Q: The target is a GTP binding protein, with this sequence: MMKIIVAGGRKFGDYPKLKVMLDHLFVTLDKRDIEIVSGKAEGADQLGELYAKENNIPVKEFPANWTEFGTKAGAKRNKEMAQYADACICFWDGSSHGTRNMIDIAKAYKLDLRVIRY

The starting design is a 91-residue minibinder: MKKVKELEKDLYEYLKRKNKKKLKDKKSKEEKIEFIKKFAKNKGKKLYEKYKKKYGIKNYDNFIVLVILSLVEVFDEEIDEDEVRKIWKKA

The two are predicted to dock like this:
Amino acid sequence: MMKIIVAGGRKFGDYPKLKVMLDHLFVTLDKRDIEIVSGKAEGADQLGELYAKENNIPVKEFPANWTEFGTKAGAKRNKEMAQYADACICFWDGSSHGTRNMIDIAKAYKLDLRVIRY
Amino acid sequence: MKKVKELEKDLYEYLKRKNKKKLKDKKSKEEKIEFIKKFAKNKGKKLYEKYKKKYGIKNYDNFIVLVILSLVEVFDEEIDEDEVRKIWKKA
Repeated sequence: MMKIIVAGGRKFGDYPKLKVMLDHLFVTLDKRDIEIVSGKAEGADQLGELYAKENNIPVKEFPANWTEFGTKAGAKRNKEMAQYADACICFWDGSSHGTRNMIDIAKAYKLDLRVIRY
Repeated sequence: MKKVKELEKDLYEYLKRKNKKKLKDKKSKEEKIEFIKKFAKNKGKKLYEKYKKKYGIKNYDNFIVLVILSLVEVFDEEIDEDEVRKIWKKA
């Protein structure tokens, strides 16, 4: 099972772009061997979940615990995802701090990383 | 996705070498897109068979979308996802 984080901007709403990019990035994978890893944020995370639903791909969820960890909850959740996953696909506007954090963590954990600028 | 990066590089270099001079003769975006559509339709299967085994390609239509995107890059054009779907209706 290839475990793939799909993450990115909370305002990323371009599902057609996400679909084309994921279809192409998964060209060497059997979709039955994929698990999408979602941080449950709005935007790219939700669109990754939609892609998984449309393709019958299971989703592993990592919601941030804002109540317990406050402002550190997002980074902690991103680290947990990187510990779990094999790869990370990020949709990044070039300025989002939360998305930069996911990218930096993915690099630190040496995940198979693809950053898609929009 | 490391195999896909290698596939992308290999495919780009192949398509750049094979087609760049031909596309210079077609000056509009519309003419370039029409060439790409014909190439995908007429040459896509041979290209798929060429790369399928080496890279473990699992989906023909997704490979053809990759070919289209690679050619768009070779020809220094930009295309949105609706245009991709118009070129390859199964995308």

A: Every structure and binding outcome discussed here is a computed prediction, not a measurement.

Q: Do leucine in place of Val4 and phenylalanine in place of Leu7 weaken the binder's hold on the target?

A: Yes, the predicted hold is far weaker. In the binder's first helix, Val4 rests against the target's Leu25 and Thr28, while Leu7 only grazes its Val27. The variant has no reliable bound position. The larger side chains may not fit, though neither can be blamed alone. The starting design remains the template, the best design so far on which each step builds.

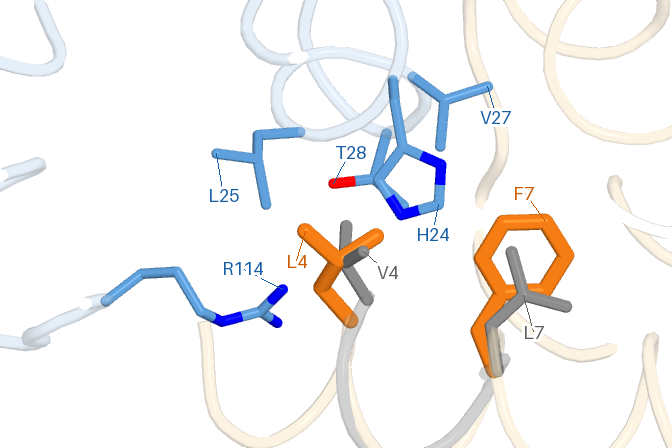
Leucine in place of Val4 and phenylalanine in place of Leu7, with old side chains gray, new ones orange, and target residues including Leu25, Val27 and Thr28 blue. Only one of the repeated predictions is pictured each time, with dashes for its possible hydrogen bonds; the discussion ignores those that don't recur across predictions.

Q: Do alanine in place of Val4 and glycine in place of Asp76 improve binding?

A: No, predicted binding is much worse, and no clear docking emerges. Alanine offers less surface to the target's Leu25 and Thr28. The binder's Asp76 has no lasting target contact, but glycine could loosen its loop, so either mutation may be responsible.

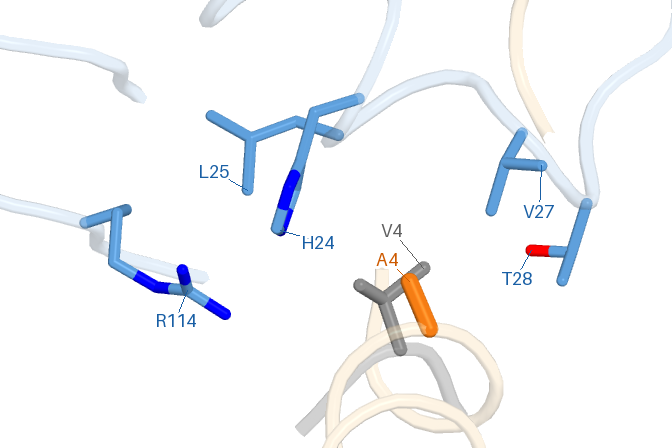
Alanine in place of Val4, with the target's His24, Leu25 and Thr28.

Q: Is tyrosine in place of Glu8 a help, a hindrance or neither?

A: A large hindrance, by prediction. From the binder's first helix, Glu8 forms a hydrogen bond with the target's His24 and a salt bridge with its Arg114. With tyrosine, the binder cannot be placed reliably, plausibly because a neutral ring cannot replace the charge pairing.

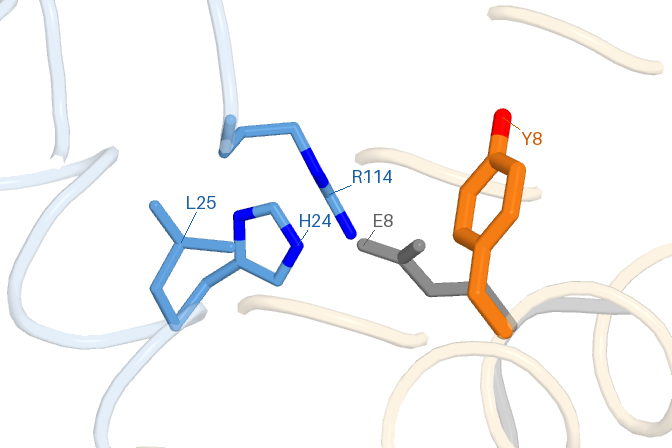
Tyrosine in place of Glu8, overlaid on the template's pose, with the target's His24, Leu25 and Arg114.

Q: If the template acquires lysine in place of Met1 and alanine in place of Lys58, which way does binding move?

A: Sharply downward in the prediction, with no dependable pose. The binder's Met1 lies against the target's Leu25, Ile89 and Asp112, and its loop residue Lys58 against the target's Thr28 and Leu29. A charge may suit the first, partly oily patch poorly, and alanine may be too short for the second. This step cannot separate the two.

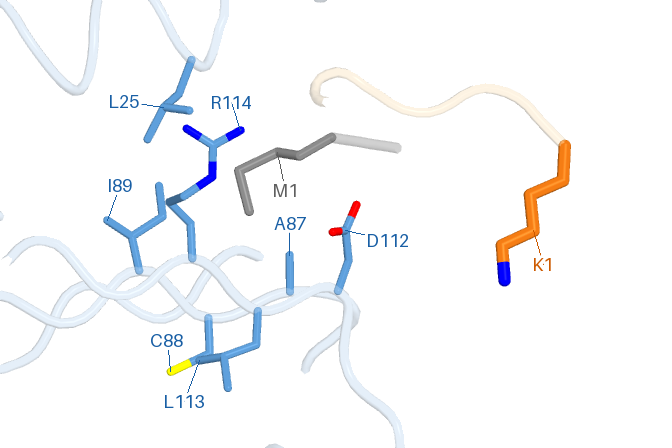
Lysine in place of Met1, overlaid on the template's pose, with the target's Leu25, Ile89 and Asp112.

Q: Which binds more tightly, the template or a variant with tyrosine in place of Met1 and glycine in place of Glu81?

A: The variant is predicted to. Tyr1 keeps methionine's contacts, including a backbone hydrogen bond to the target's Asp112, and also reaches its Ala87 and Arg114. In the binder's fourth helix, Gly81 gives up most of the packing against the target's Pro16, Lys17 and Val20, but removes a negative charge near its Asp14. Broader ring contact, less repulsion or both could explain the gain.

Elsewhere, the binder's Ile57 and Phe63 now meet the target's Val27, while the binder's Lys2 loses a backbone hydrogen bond and its Val4 loses its packing. Both mutations enter the template.

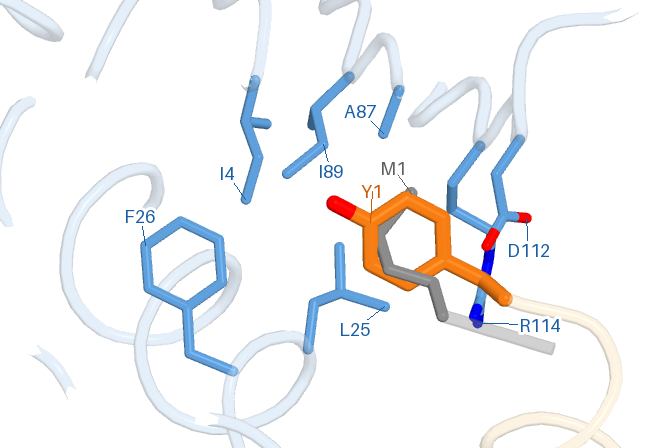
Tyrosine in place of Met1, with the target's Leu25, Ala87, Ile89, Asp112 and Arg114.

Q: Does aspartate in place of Asn59 reduce the binder's hold?

A: Yes, the modelled hold is reduced. Either residue in this binder loop makes the same backbone-to-backbone hydrogen bond with the target's Val27, so the contacts do not explain the loss.

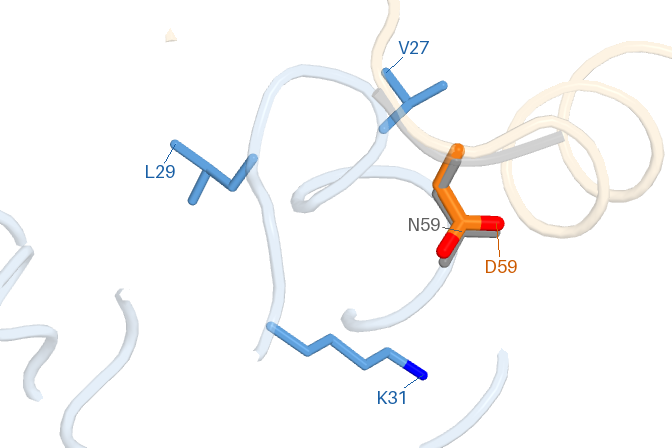
Aspartate in place of Asn59, with the target's Val27, Leu29 and Lys31.

Q: Do methionine in place of Asn62 and leucine in place of Asp82 make it bind better?

A: No, it is predicted to bind far worse, with no settled pose. Asn62, in the binder's third helix, hydrogen-bonds to the backbone of the target's Asp23 and nestles against that residue and Val27. Methionine's side chain cannot donate that bond. The binder's Asp82 touches the target's Pro16, however, so its replacement may also matter.

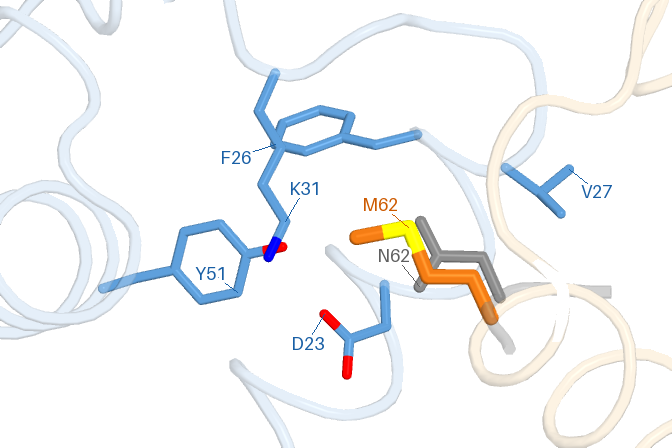
Methionine in place of Asn62, with the target's Asp23, Phe26 and Val27.

Q: What is the verdict on leucine in place of Glu8: help, hindrance or neither?

A: A severe hindrance to predicted binding, leaving the docking uncertain. Leucine is smaller than tyrosine, so ring bulk alone seems an unlikely explanation at this position. Its nonpolar side chain can neither hydrogen-bond to the target's His24 nor pair with its Arg114.

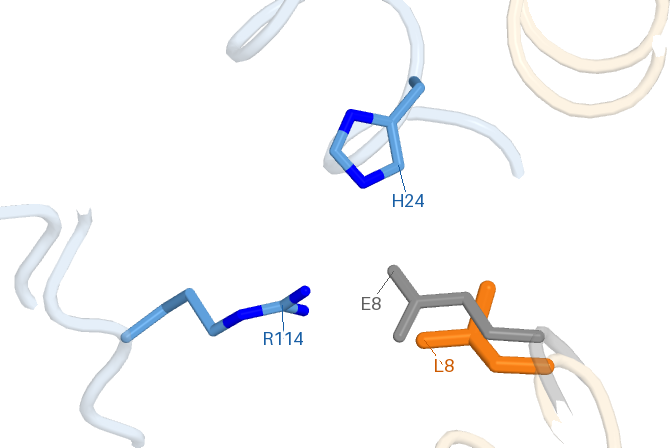
Leucine in place of Glu8, overlaid on the template's pose, with the target's His24 and Arg114.

Q: Suppose the template takes phenylalanine in place of Asn59. Where does binding go?

A: Far downward, the prediction says, and no trustworthy pose remains. Asn59 bonds to the target's Val27 through backbone atoms that phenylalanine also has. Since aspartate fares poorly too, asparagine may help shape this binder loop, though the contacts do not establish that.

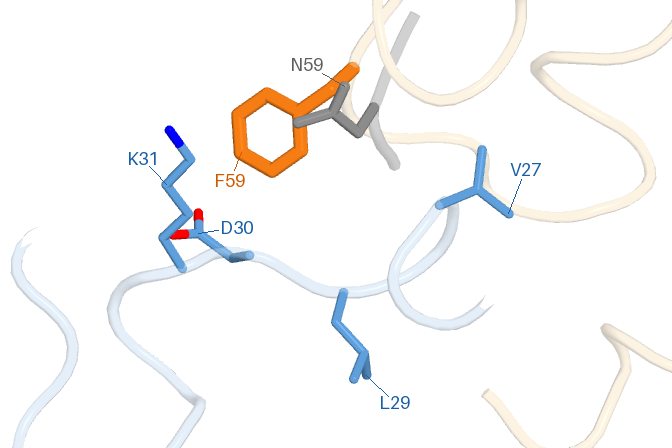
Phenylalanine in place of Asn59, with the target's Val27, Leu29, Asp30 and Lys31.

Q: Compare the template with a variant carrying serine in place of Tyr55 and phenylalanine in place of Gly56. Which binds more tightly?

A: The template, by a wide predicted margin. Tyr55 in the binder's second helix and Gly56 in the following loop only brush the target's Thr28, yet the variant finds no convincing placement. Such light contacts explain little; the pair may disturb the binder's own shape.

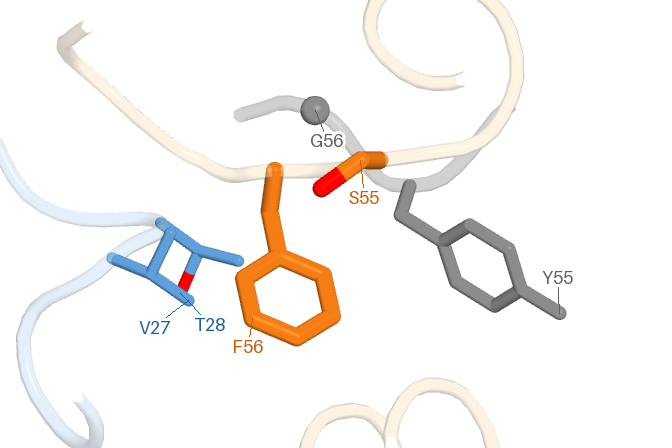
Serine in place of Tyr55 and phenylalanine in place of Gly56, overlaid on the template's pose, with the target's Val27 and Thr28.

Q: Do glutamine in place of Lys5 and glutamate in place of Ala91 loosen the hold?

A: Yes, the computed hold is much weaker and the pose unresolved. Lys5, in the binder's first helix, lies along the target's Arg114, while the terminal Ala91 skims the target's Lys19 and Asp23. Glutamine might pack less well, or glutamate might be repelled by Asp23.

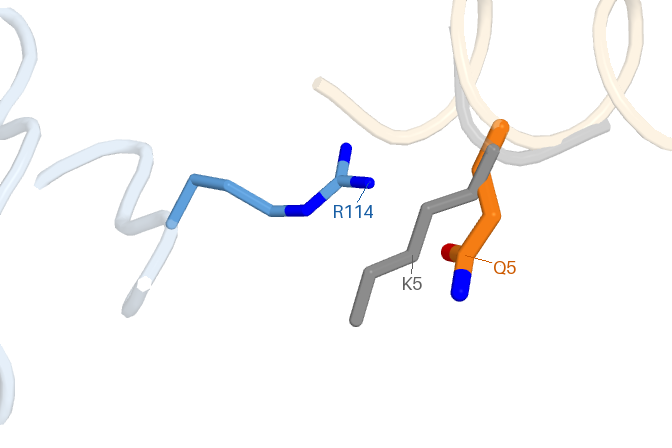
Glutamine in place of Lys5, with the target's Arg114.

Q: Does histidine in place of Glu8 improve binding?

A: No, modelled binding is far worse, without a reliable pose. Histidine can form hydrogen bonds, but has no negative charge to offer the target's Arg114. Tyrosine and leucine share that lack, which suggests that glutamate's carboxylate is what matters.

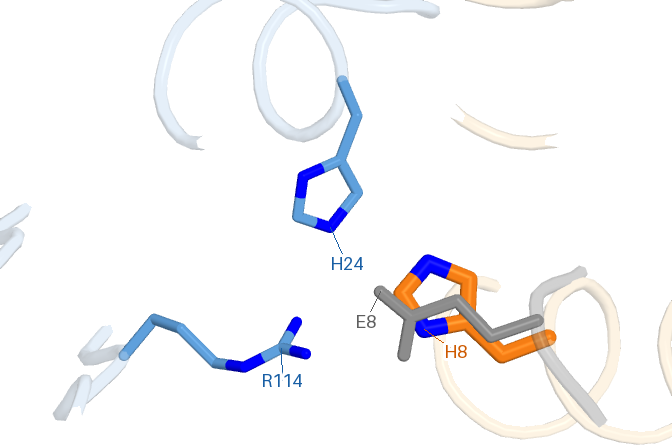
Histidine in place of Glu8, overlaid on the template's pose, with the target's His24 and Arg114.

Q: Does methionine in place of Lys58 help, hinder or do neither?

A: It is predicted to help greatly. Met58 keeps the backbone hydrogen bond with the target's Val27 and the packing against its Thr28 and Leu29, and adds contact with its Asp30. A flexible, uncharged chain probably suits the surface around Leu29 better than lysine does.

The binder's Tyr1 also shifts. It leaves the target's Ile89 and Arg114, gains Met2 and Leu29, and trades its backbone hydrogen bond to Asp112 for one to Thr28. That rearrangement may contribute. Met58 joins the template.

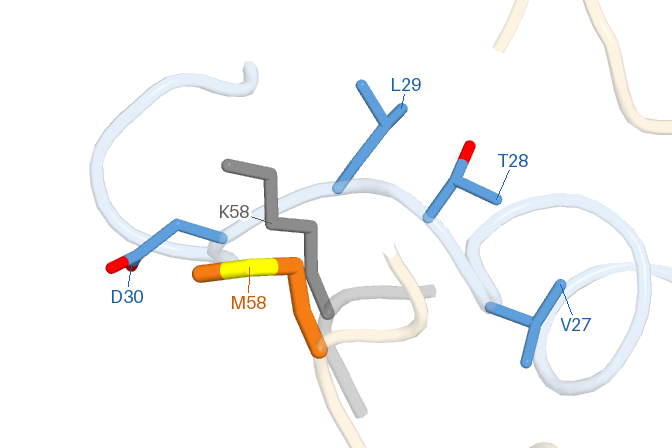
Methionine in place of Lys58, with the target's Val27, Thr28, Leu29 and Asp30.

Q: With glutamine in place of Tyr1 and leucine in place of Ala91, which way would binding move?

A: Steeply downward, as computed, with no clear bound arrangement. The binder's Tyr1 sits among the target's Met2, Leu25, Phe26, Leu29, Ala87 and Asp112, a mostly nonpolar patch that glutamine would probably fill poorly. Ala91 hardly meets the target, but leucine there could share the blame.

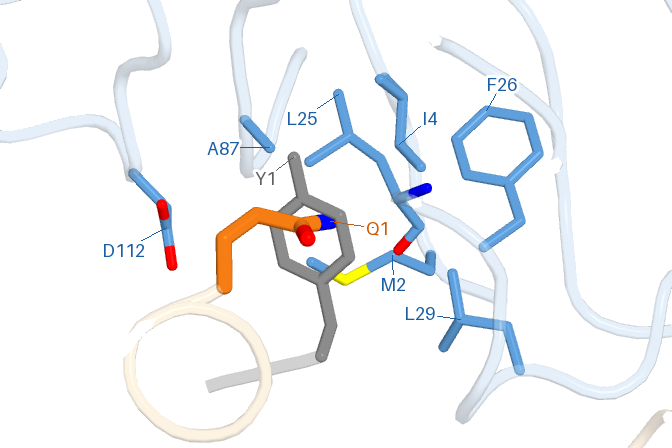
Glutamine in place of Tyr1, overlaid on the template's pose, with the target's Met2, Leu25, Phe26 and Leu29.

Q: Which holds more tightly, the template or a variant with lysine in place of Glu49 and methionine in place of Gly81?

A: The template is expected to, by far. Glu49, in the binder's second helix, has no persistent target contact, and Gly81 just skirts the target's Pro16, Lys17 and Val20. The variant's placement is uncertain. Methionine might crowd that edge, or the charge reversal might unsettle the binder.

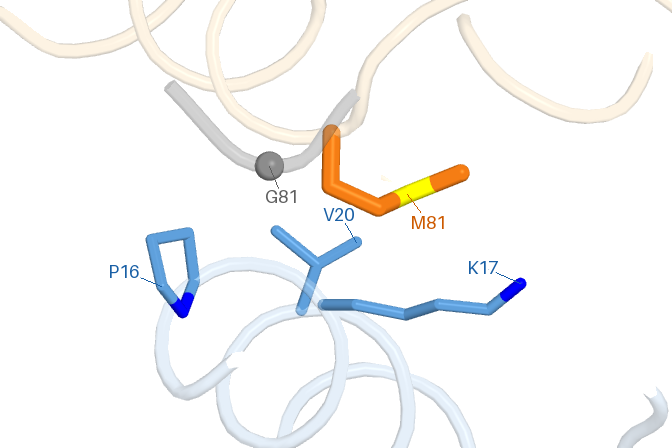
Methionine in place of Gly81, with the target's Pro16, Lys17 and Val20.

Q: Does aspartate in place of Ala91 weaken the hold?

A: Yes, the predicted hold weakens. The binder's end loses its faint contact with the target's Lys19 and Asp23. Repulsion from Asp23 is possible, but would not cover the variant with leucine here, whose loss may stem from its other mutation.

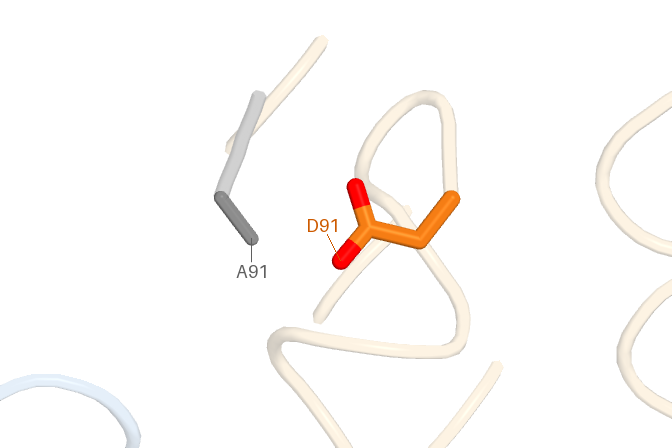
Aspartate in place of Ala91, with the template overlaid on the variant's pose and no target residue near enough to draw.

Q: Does threonine in place of Lys5 give better binding?

A: No, computed binding is much worse. Threonine removes a positive charge beside the target's Arg114 and even hydrogen-bonds to it, but lysine's packing is gone. The binder's Tyr1 also regains the target's Ile89 while losing Leu29 and the backbone bond to Thr28. These losses may outweigh an attractive local bond.

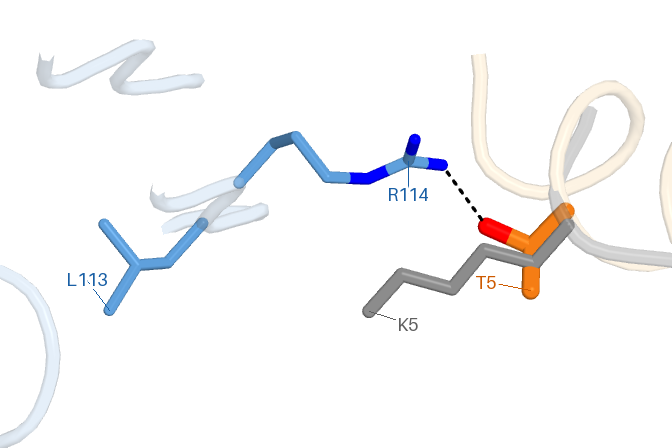
Threonine in place of Lys5, with the target's Leu113 and Arg114.

Q: Is leucine in place of Asn62 a help, a hindrance or neither?

A: A major hindrance in the prediction, with no dependable docking. Leucine is close to asparagine in size, but its side chain cannot hydrogen-bond to the backbone of the target's Asp23. This lone mutation points to the amide's importance, consistent with the earlier methionine variant.

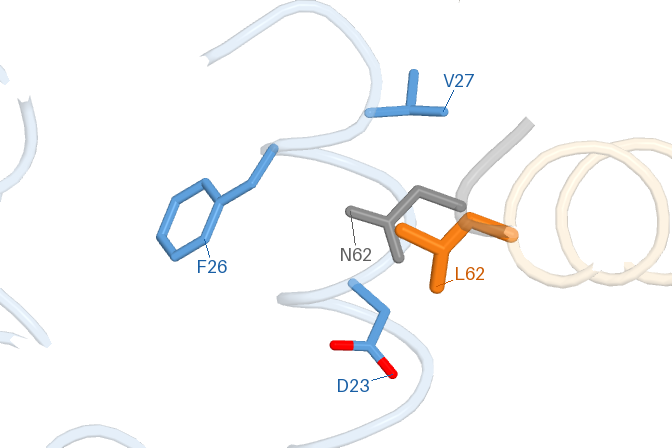
Leucine in place of Asn62, with the target's Asp23, Phe26 and Val27.

Q: If the template acquires glutamate in place of Gly56, where does binding go?

A: Upward, according to the prediction. In the binder's loop, Gly56 lightly touches the target's Val27 and Thr28, and Glu56 only grazes Thr28, so the contacts do not account for the gain. Replacing a flexible glycine may steady the loop. Glu56 is kept.

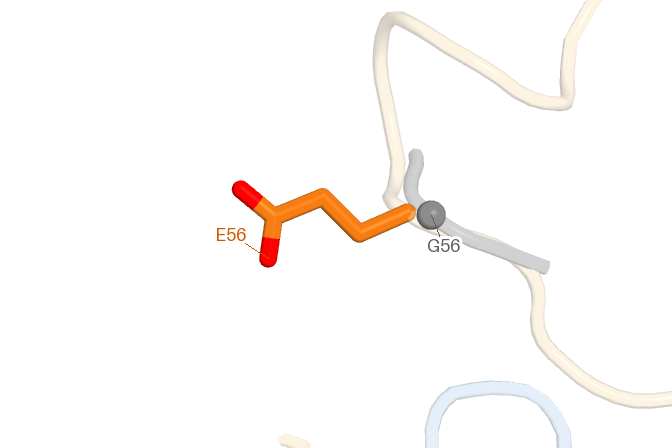
Glutamate in place of Gly56, with no target residue near enough to draw.

Q: Which design is best overall?

A: The one with tyrosine in place of Met1, glutamate in place of Gly56, methionine in place of Lys58 and glycine in place of Glu81. It is predicted to bind far better than the start, with a confidently modelled interface. Its sequence is: YKKVKELEKDLYEYLKRKNKKKLKDKKSKEEKIEFIKKFAKNKGKKLYEKYKKKYEIMNYDNFIVLVILSLVEVFDEEIDGDEVRKIWKKA

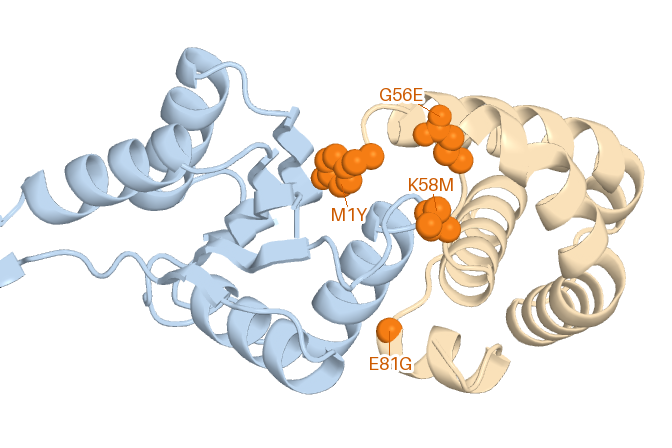
The whole final complex, with the target pale blue, the binder pale orange and side chains that differ from the start as orange spheres.

Q: What does this target want from a binder?

A: The predictions favor nonpolar cover for the target's stretch from Val20 to Leu29. An aromatic Tyr1 fits the patch around the target's Leu25 and Phe26, although its benefit is never separated from that of Gly81. Met58 against the target's Thr28 and Leu29 gives the clearest single gain. The binder's Ile57 and Phe63 meet the target's Val27, while its Leu66, Leu69 and Val84 together cover the target's Val20, Met21 and His24, though no step tests those five binder residues.

They also favor two polar anchors on the binder: glutamate at position 8, for the target's His24 and Arg114, and asparagine at 62, for the backbone of its Asp23. The binder's Lys5 and Asn59 are best retained, and glutamate is preferred to glycine at 56.

They disfavor losing the negative charge at binder position 8, nonpolar replacements at 62, and aspartate at 59 or 91. They also warn against removing a like charge on sight: beside the target's Arg114, a lysine that packs is predicted to serve far better than a threonine that hydrogen-bonds.